Q: The target is the expansin-like EG45 domain of rice Expansin-B6: GGACGFKNVNQYPFSSMTSCGNEPIFKDGKGCGSCYQIRCNKDPSCSGNIETVIITDMNYYPVARYHFDLSGTAFGAMAKPGLNDKLRHSGIIDIQFRRVPCNYPGL

The starting binder is an antibody Fv: VH: EVQLLESGGGLVQPGGSLRLSCAASGFTLDDYVMSWVRQAPGKGLEWVSSIIGYYDYTYYADSVKGRFTISRDNSKNTLYLQMNSLRAEDTAVYYCARFPYRRTKDDPGSFVWGQGTTVTVSS VL: QAVLTQPASLSASPGASASLTCTLRSGYDVDDYYIYWYQQKPGSPPQYLLRYSSYGSKQQGSGVPSRFSGSKDASANAGILLISGLQSEDEADYYCMIIDYNREVFGGGTKLTVL

Structure prediction before any mutation:
């Protein structure tokens, strides 16, 4: 899966908590396997919970200087229970993010 | 074969309107970024507007905001540029262009330009 | 303030190499952007040449000879298009471009003359 060549990103340890990143995030593969904490809290459907994603793929035409193109699982994790589809209907949402060390047990 | 064919250019007075069309064949418009890029006589390339992917997010150069509207009709596989309140500085060849926006699988053919349609704004 | 600056013209001899620069304005870091290059000959639409990234990968456009290559000079904050073994058909205008979130930004273009 993806430009980074990871396999079975749906299984432990990643469990589909993955994202594409644009050039400053993906860095032609040098950003592969980097982890970011993310959250959204401006849209009413956002839970405000902090989630962690791992970068597994690239995006060439960003809509922000730093653009995360989240997996469906990662996108849904930011929504309040029952509001995943409503949050997705918003399309592009503002997020806060920070680079963090990955912590995947059993690596 | 992937092709882009622009039409709708012509001579128009300042303040007038035109609608440009870009007929696409060989691919589905909503899989790509579609852009209008213009070139005034003897000048360089200037980005005008883009429409991105399934959600139809649109972006405009500051020089055209409020006057131009990009849109597409997926049933006709056609991209449009509605140009209102035209000015002399809008005189240019207008190109329709296709860009990949997600994962490129080493696909050099993803970048496609049409032949252009000429708009002349003159009194 | 132009975001991308290219020299207006450049001349080089057949068989030589030409190095075309595309300098990003202060506040932009060339390492954060893919640099796209386009060739345009008189009376024709632009043609995609290549995309280059700071981290070493690149994509060549369809039918574009390997004598066209990209690089970056981080100390100059610039993308570079190198054309080696210049031929008369390389005489053209060359544009760099970046995707500056929510817009495409072209450089002003360089007219390359092969004499």
């Amino acid at each position: 899966g993806g430009a980074c060549g990871f396999k079975n990103v749906n299984q432990y340890p990643f469990s589909s908590m993955t994202s594409c990143g644009n050039e400053p995030i993906f860095k032609d593969g040098k950003g592969c396997g980097s982890c970011y904490q993310i959250r959204c809290n401006k849209d009413p459907s956002c839970s405000g919970n902090i989630e962690t994603v791992i970068i597994t793929d690239m995006n060439y035409y960003p809509v922000a200087r730093y653009h995360f193109d989240l997996s469906g699982t990662a996108f849904g994790a930011m929504a309040k229970p029952g509001l995943n589809d409503k949050l997705r209907h918003s399309g592009i949402i503002d997020i806060q993010f920070r680079r963090v060390p990955c912590n995947y047990p059993g690596l | 074969e992937v092709q882009l064919l622009e039409s709708g250019g012509g001579l128009v007075q300042p303040g007038g309107s035109l609608r440009l069309s870009c007929a696409a064949s060989g691919f589905t418009l909503d899989d790509y970024v579609m852009s209008w890029v213009r070139q005034a006589p003897g000048k360089g390339l200037e980005w005008v507007s883009s429409i991105i992917g399934y959600y139809d997010y649109t972006y405009y150069a500051d020089s055209v905001k409020g006057r131009f509207t990009i849109s597409r009709d997926n049933s006709k596989n056609t991209l449009y540029l509605q140009m209102n309140s035209l000015r002399a500085e809008d005189t240019a060849v207008y190109y329709c262009a296709r860009f990949p926006y997600r994962r490129t699988k080493d696909d050099p053919g993803s970048f496609v330009w049409g032949q252009g349609t000429t708009v002349t704004v003159s009194s | 303030q132009a975001v991308l600056t290219q020299p207006a013209s450049l001349s080089a001899s057949p068989g030589a190499s030409a190095s075309l620069t595309c300098t990003l304005r202060s506040g932009y870091d060339v390492d954060d952007y893919y640099i796209y290059w386009y060739q345009q000959k008189p009376g024709s639409p632009p043609q995609y040449l290549l995309r280059y990234s700071s981290y070493g990968s690149k994509q060549q456009g369809s039918g574009v000879p390997s004598r066209f290559s990209g690089s970056k000079d981080a100390s100059a904050n610039a993308g570079i298009l190198l054309i080696s073994g210049l031929q008369s058909e390389d005489e053209a205008d060359y544009y760099c471009m970046i995707i500056d979130y929510n817009r495409e930004v072209f450089g002003g273009g360089t007219k390359l003359t092969v004499l």

Where do they meet?

A: The Fv surrounds target Tyr60 and Tyr61, with flanking salt bridges to Arg65 and Asp69 and light-chain contacts to Glu23 and Asp28. Target residues have no prefix; H: and L: mark the binder's heavy and light chains, each numbered sequentially. All structures and outcomes here are predictions, untested by experiment.

Q: H:Val33 touches Tyr61, H:Arg102 pairs with Asp69, H:Arg103 grazes Tyr60, and L:Asp32 pairs with Arg65. Could H:Val33Met + H:Arg102Lys + H:Arg103Tyr + L:Asp32Asn cost the binder some grip?

A: Yes, the predicted grip loosens. No reliable bound structure emerges, so disrupted salt bridges are only a possible cause.

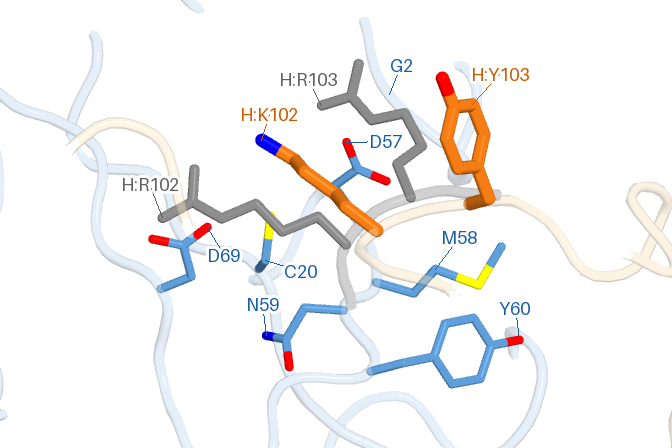
H:Arg102Lys + H:Arg103Tyr near Tyr60 and Asp69, with old side chains gray, new ones orange and target residues blue. The close-ups each come from a single predicted structure, whose polar contacts are dashed; the text goes by what most predictions agree on, which may be fewer bonds.

Q: L:Tyr34 hydrogen-bonds to Glu23, and L:Ser57 to Asp28. Verdict on H:Arg103Ala + L:Asp32Leu + L:Tyr34Phe + L:Ser57Thr?

A: Neutral, as modelled. H:Ala103 bonds backbone to backbone with Met58, L:Leu32 lies against Pro24 and Arg65, and the Glu23 and Asp28 contacts survive. These gains may offset the lost salt bridge.

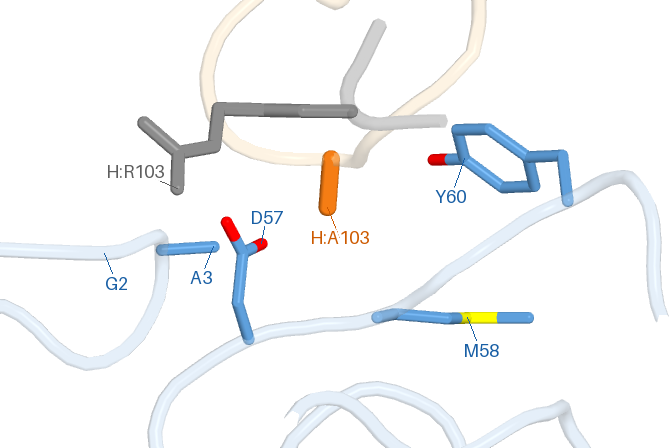
H:Arg103Ala near Met58 and Tyr60.

Q: H:Tyr55 grazes Arg88, L:Tyr101 covers Val63 through Arg65, and L:Glu104 hydrogen-bonds to Tyr61. Does the H:Tyr55Asp + L:Tyr34Lys + L:Tyr101Trp + L:Glu104Leu mutant lose affinity?

A: Yes, predicted affinity is lost. Removing the L:Tyr34 ring from Glu23 and Tyr60 may contribute, but the complex is too uncertain to tell.

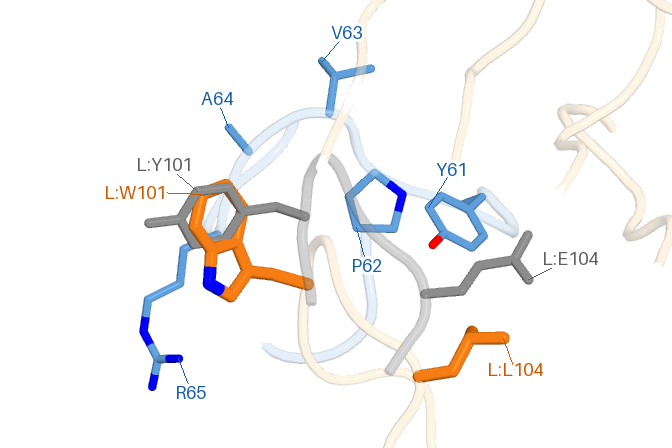
L:Tyr101Trp + L:Glu104Leu near Tyr61, Val63 and Arg65.

Q: H:Phe99 brushes Tyr61 and L:Ser54 brushes Glu23, while H:Tyr54 and H:Thr104 lack lasting contacts. Is H:Tyr54Pro + H:Phe99Met + H:Thr104Ser + L:Ser54Tyr likely to strengthen binding?

A: No, it is predicted to be neutral. H:Met99 settles against Tyr61 and L:Tyr54 against Glu23, perhaps balancing the loss of the Arg65 salt bridge and L:Arg51's bond to Tyr60.

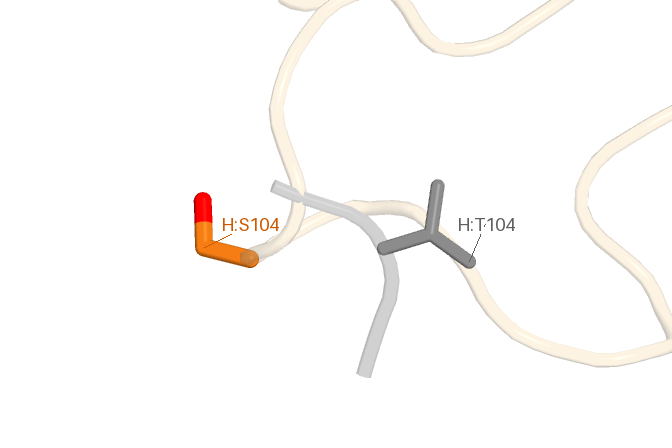
H:Thr104Ser, with the old binder overlaid on the new pose and no target residue near enough to draw.

Q: H:Tyr59 skims Val63 and Ile92, and L:Ser53 skims Glu23 and Asp28. Could H:Tyr59Trp + H:Thr104Trp + L:Ser53Tyr + L:Glu104Ile cost some grip?

A: No, the computed grip stays about as before, although isoleucine cannot make glutamate's hydrogen bond to Tyr61. Without a dependable structure, this tolerance goes unexplained.

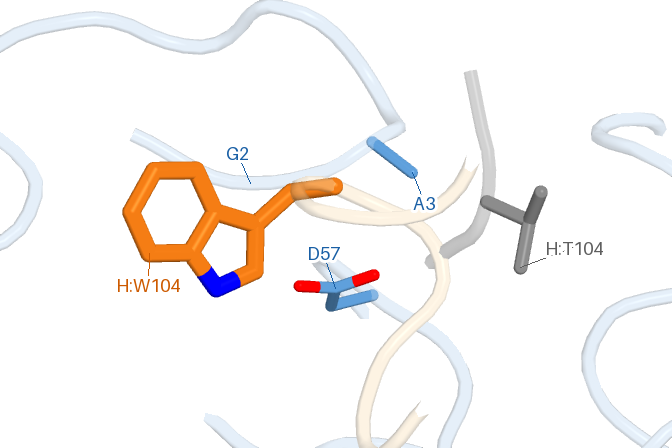
H:Thr104Trp near Gly2, Ala3 and Asp57, with the old binder overlaid on the new pose.

Q: H:Arg103 still only skirts Met58, and L:Asp32 still pairs with Arg65. Verdict on H:Arg103Ala + L:Asp32Tyr?

A: Neutral in the prediction. Alanine again bonds to the Met58 backbone, and tyrosine leans on Arg65. That salt bridge appears replaceable when other contacts compensate.

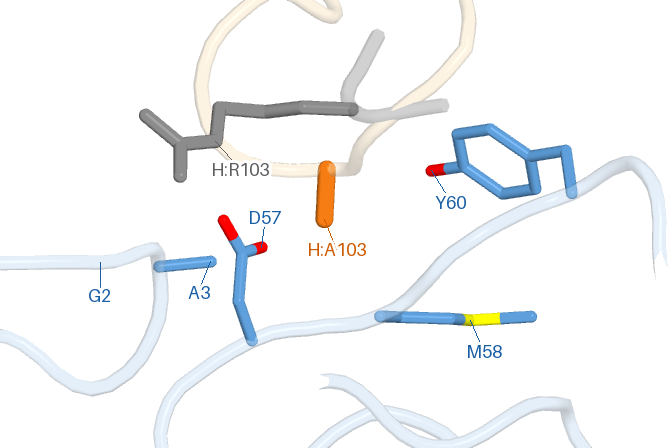
H:Arg103Ala beside Asp57, Met58 and Tyr60.

Q: L:Ile99 rests against Tyr61. Does the H:Arg103Ala + L:Tyr34Phe + L:Ser57Thr + L:Ile99Leu mutant lose affinity?

A: Yes, computed affinity falls, and the bound arrangement is unclear. The first three edits appear in an earlier neutral mutant, so leucine's different branching beside Tyr61 is the suspect, though it is not isolated.

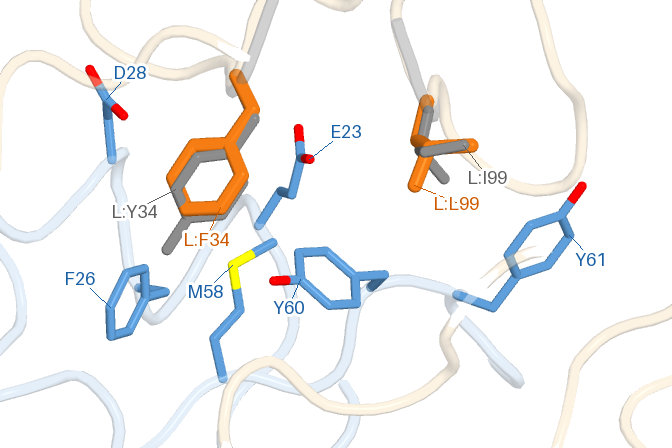
L:Tyr34Phe + L:Ile99Leu near Glu23, Tyr60 and Tyr61, with the old binder overlaid on the new pose.

Q: H:Tyr101 touches Tyr61 and bonds to the Tyr60 backbone; L:Asn102 grazes Pro62 and Val63. Is H:Phe99Tyr + H:Tyr101Arg + H:Arg103Tyr + L:Asn102Gly likely to strengthen binding?

A: Yes, that is the prediction, and this mutant becomes the incumbent, the design that further edits build on. H:Arg101 keeps the backbone bond and forms a salt bridge with Asp69. H:Tyr99 meets Tyr61, H:Tyr103 meets Ala3 and Tyr60, and L:Gly102 bonds to the Pro62 backbone. Charge pairing and a closer fit plausibly share the credit.

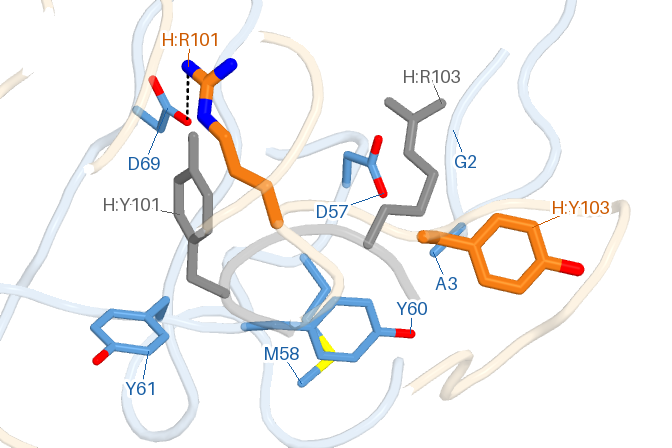
H:Arg103Tyr + H:Tyr101Arg near Ala3, Tyr60 and Asp69.

Q: H:Tyr57 touches Gly91 and bonds to the Arg88 backbone; H:Pro108 and L:Asp100 have no regular target partner. Could H:Tyr57Arg + H:Pro108Arg + L:Asp100Ala cost some grip?

A: No, the modelled grip tightens, and all three edits join the incumbent. H:Arg57 bonds to the Ser90 backbone and lies along Ile92, which may suit a long, flexible hydrogen-bond donor. H:Arg108 stays unengaged and L:Ala100 only brushes Pro62, but either could act indirectly.

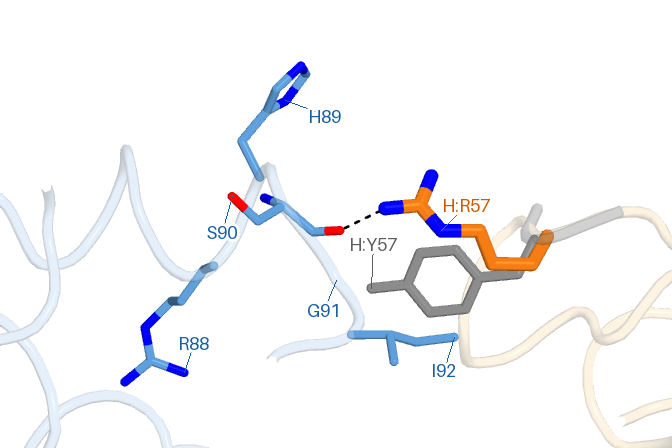
H:Tyr57Arg near Arg88, Ser90 and Ile92.

Q: H:Arg101 now pairs with Asp69, and H:Tyr103 covers Gly2 and Ala3. Verdict on reverting them with H:Arg101Tyr + H:Tyr103Arg?

A: Detrimental, as predicted by the model. H:Tyr101 hydrogen-bonds to Asn59 and Asp69, and H:Arg103 makes a backbone bond with Tyr60. These apparently cannot replace the charge pair and aromatic packing together.

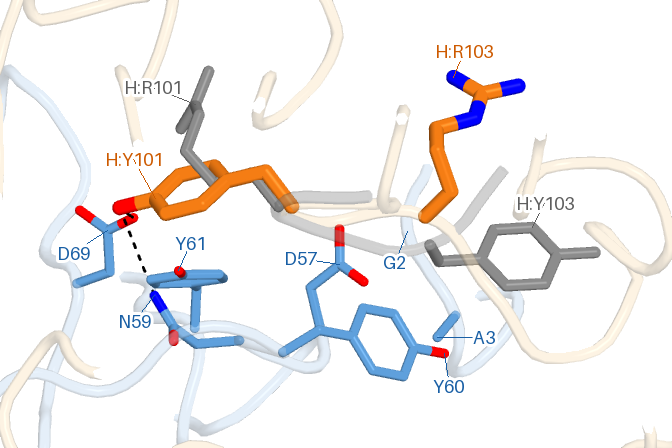
H:Arg101Tyr + H:Tyr103Arg near Ala3, Tyr60 and Asp69.

Q: H:Tyr54 is unengaged, L:Ser53 bonds to Glu23 and touches Asp28, and L:Arg103 grazes Tyr61. Does the H:Tyr54Lys + L:Ser53His + L:Arg103Leu mutant lose affinity?

A: Probably, though the prediction leaves doubt. H:Lys54 gains a salt bridge to Asp69, but L:His53 meets Glu23 without a hydrogen bond and the Arg65 bridge disappears, possibly outweighing that gain.

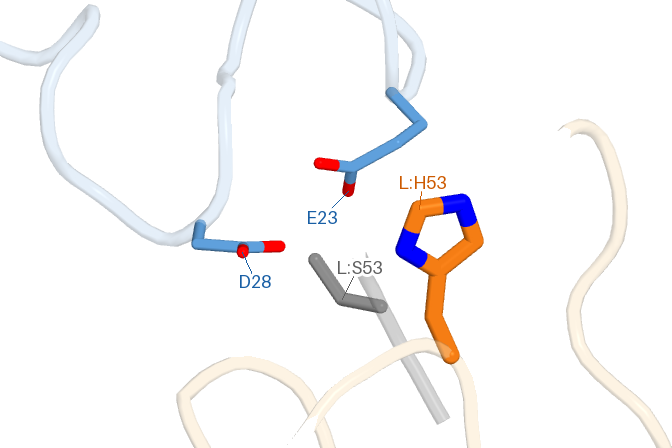
L:Ser53His near Glu23 and Asp28.

Q: H:Pro100 sits against Tyr60, L:Tyr33 skims Glu23, and L:Gly102 bonds to Pro62. Is H:Pro100Thr + L:Tyr33His + L:Gly102Met likely to strengthen binding?

A: No, predicted binding is far weaker. L:Met102 keeps the backbone bond and reaches Val63, but H:Thr100 hardly meets Tyr60 and the Arg65 bridge is lost. Proline's rigid ring may help shape the heavy-chain loop.

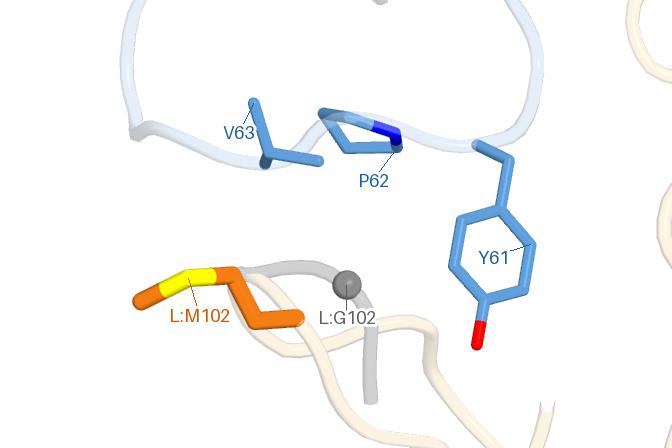
L:Gly102Met near Tyr61, Pro62 and Val63.

Q: H:Tyr103 covers Gly2 and Ala3, while L:Ile99 touches Tyr61 and Pro62. Could H:Tyr103Pro + L:Ile99Leu cost some grip?

A: Yes, the predicted grip loosens sharply, with no trustworthy structure to inspect. Proline may distort the loop here, and L:Leu99 is again under suspicion.

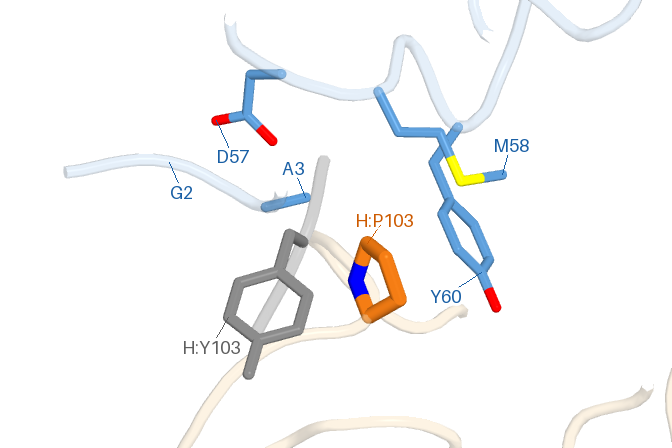
H:Tyr103Pro near Gly2, Ala3 and Met58.

Q: H:Arg57 holds Ser90, H:Tyr99 touches Tyr61, H:Arg101 pairs with Asp69, and H:Asp107 brushes Tyr60. Verdict on H:Arg57Tyr + H:Tyr99Met + H:Arg101Tyr + H:Asp107Asn?

A: Detrimental in the model. H:Tyr57 bonds to Gly91 instead, and H:Met99 still meets Tyr61. H:Tyr101 offers Asp69 only an uncharged hydrogen bond while H:Tyr55 loses its own, suggesting a poorer match to that carboxylate.

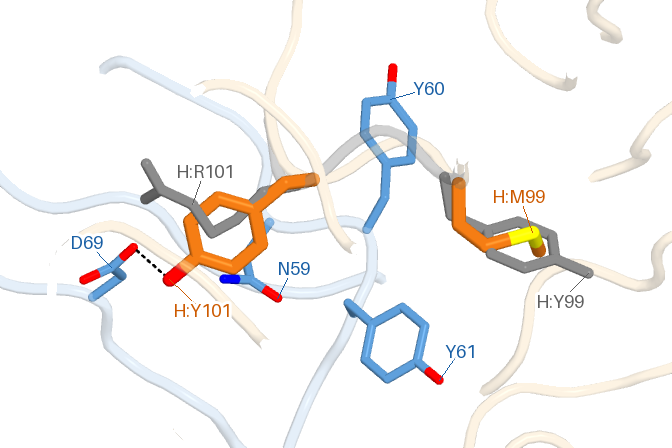
H:Arg101Tyr + H:Tyr99Met near Tyr60, Tyr61 and Asp69.

Q: Does H:Tyr99Met + H:Arg101Tyr + L:Gly102Asn, which changes partners of Tyr61, Asp69 and Pro62 but keeps H:Arg57, lose affinity?

A: Yes, expected affinity drops. The new residues still reach all three partners, so the missing positive charge beside Asp69 is a plausible common thread.

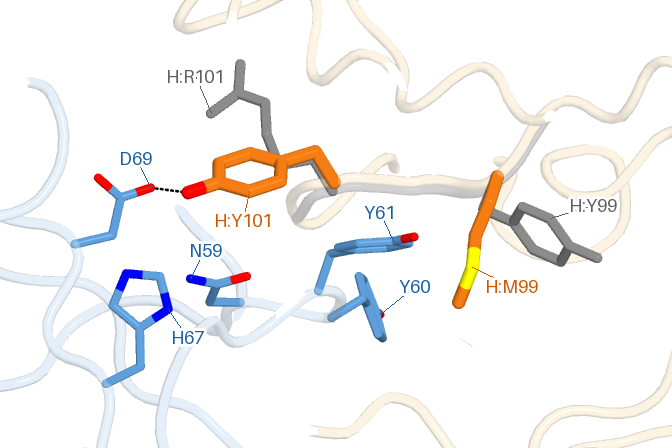
H:Arg101Tyr + H:Tyr99Met near Asn59, Tyr61, His67 and Asp69.

Q: H:Val33 touches Tyr61, L:Glu104 hydrogen-bonds to it, and H:Arg57 holds Ser90. Is H:Val33Ile + H:Arg57Tyr + L:Glu104Lys likely to strengthen binding?

A: No, it is predicted to weaken it. H:Ile33 reaches Tyr60 and Tyr61, H:Tyr57 returns to Arg88, and L:Lys104 touches Tyr61 without bonding. H:Arg101 also loses its backbone bond to Tyr60, suggesting a disturbed central fit.

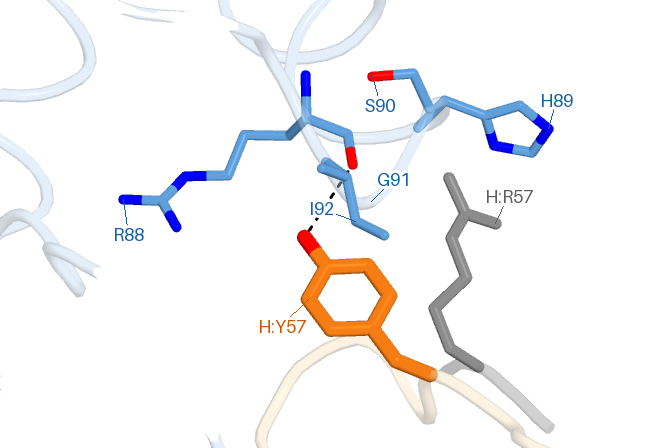
H:Arg57Tyr near Arg88, Ser90 and Gly91.

Q: Neither H:Leu29 nor L:Val30 consistently reaches the target. Could H:Leu29Phe + L:Val30Leu cost some grip?

A: No, the computed grip tightens, making this the incumbent. Neither new residue engages the target, yet H:Arg101 gains a backbone bond with Asn59 and L:Tyr34 bonds to Glu23. Larger hydrophobic side chains may brace the loops from within.

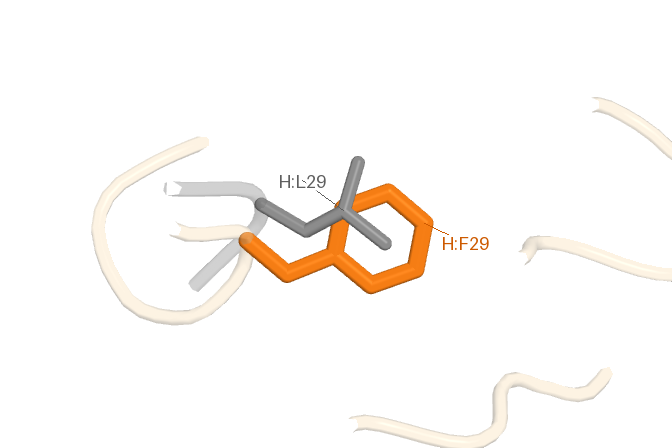
H:Leu29Phe, with no target residue near enough to draw.

Q: H:Pro100 touches Tyr60, L:Tyr55 lies over Glu23 and Lys27, and L:Gly102 bonds to Pro62. Verdict on H:Pro100Gln + L:Tyr55Gln + L:Gly102Trp?

A: Strongly detrimental, the model predicts. H:Gln100 still meets Tyr60 and L:Trp102 keeps its bond while reaching Val63, but L:Gln55 disengages and H:Asp107 loses a bond to Tyr60. Lost aromatic packing and altered loop shape could both matter.

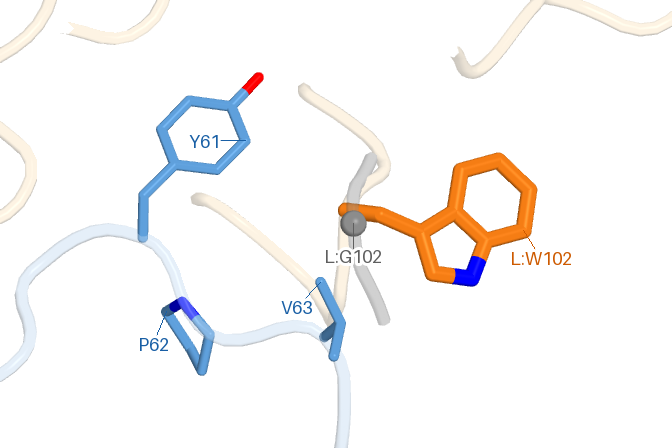
L:Gly102Trp near Tyr61, Pro62 and Val63.

Q: H:Arg101 engages Asn59, Tyr60 and Asp69; L:Ile99 touches Tyr61 and Pro62. Does the H:Arg101Glu + L:Ile99Phe mutant lose affinity?

A: Yes, predicted affinity falls steeply. H:Glu101 puts a negative charge beside Asp69, H:Tyr55 loses its bonds to His67 and Asp69, and L:Phe99 retains only Tyr61. Repulsion is a likely cause, perhaps compounded by the bulkier ring.

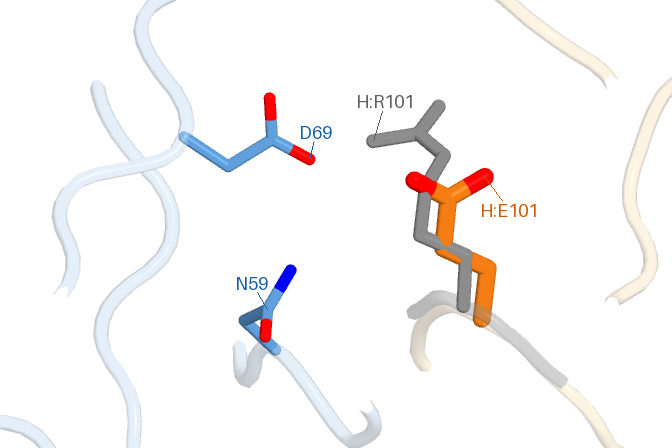
H:Arg101Glu near Asn59 and Asp69.

Q: Which design is best overall?

A: The incumbent carrying H:Leu29Phe + H:Tyr57Arg + H:Phe99Tyr + H:Tyr101Arg + H:Arg103Tyr + H:Pro108Arg + L:Val30Leu + L:Asp100Ala + L:Asn102Gly. It is predicted to be far better than the start, with moderate confidence in its interface.

Its sequence is: VH: EVQLLESGGGLVQPGGSLRLSCAASGFTFDDYVMSWVRQAPGKGLEWVSSIIGYYDRTYYADSVKGRFTISRDNSKNTLYLQMNSLRAEDTAVYYCARYPRRYTKDDRGSFVWGQGTTVTVSS VL: QAVLTQPASLSASPGASASLTCTLRSGYDLDDYYIYWYQQKPGSPPQYLLRYSSYGSKQQGSGVPSRFSGSKDASANAGILLISGLQSEDEADYYCMIIAYGREVFGGGTKLTVL

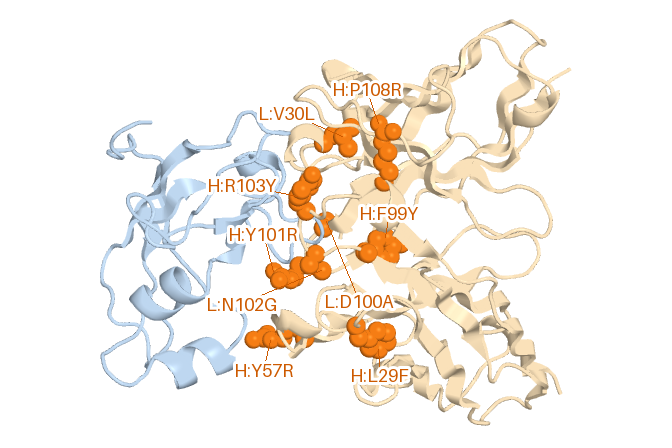
The final complex, with the target pale blue, the binder pale orange and side chains that differ from the start as orange spheres.

Q: What does this target want from a binder?

A: The predictions favor a snug enclosure for Tyr60 and Tyr61: aliphatic H:Val33 and L:Ile99, aromatic H:Tyr99, rigid H:Pro100, and hydrogen bonds from L:Arg51 and L:Glu104. They favor positive H:Arg101 beside Asp69, supported by H:Tyr55, and tiny L:Gly102 against Pro62. Around the rim they prefer H:Arg57 at Ser90, H:Tyr103 over Gly2 and Ala3, and L:Tyr34 and L:Tyr55 at Glu23, with larger hydrophobic residues at H:29 and L:30 away from the target.

They disfavor an acid facing Asp69, proline at H:103, and replacing H:Pro100, L:Ile99 or L:Gly102, although each of these lessons rests on edits made in combination.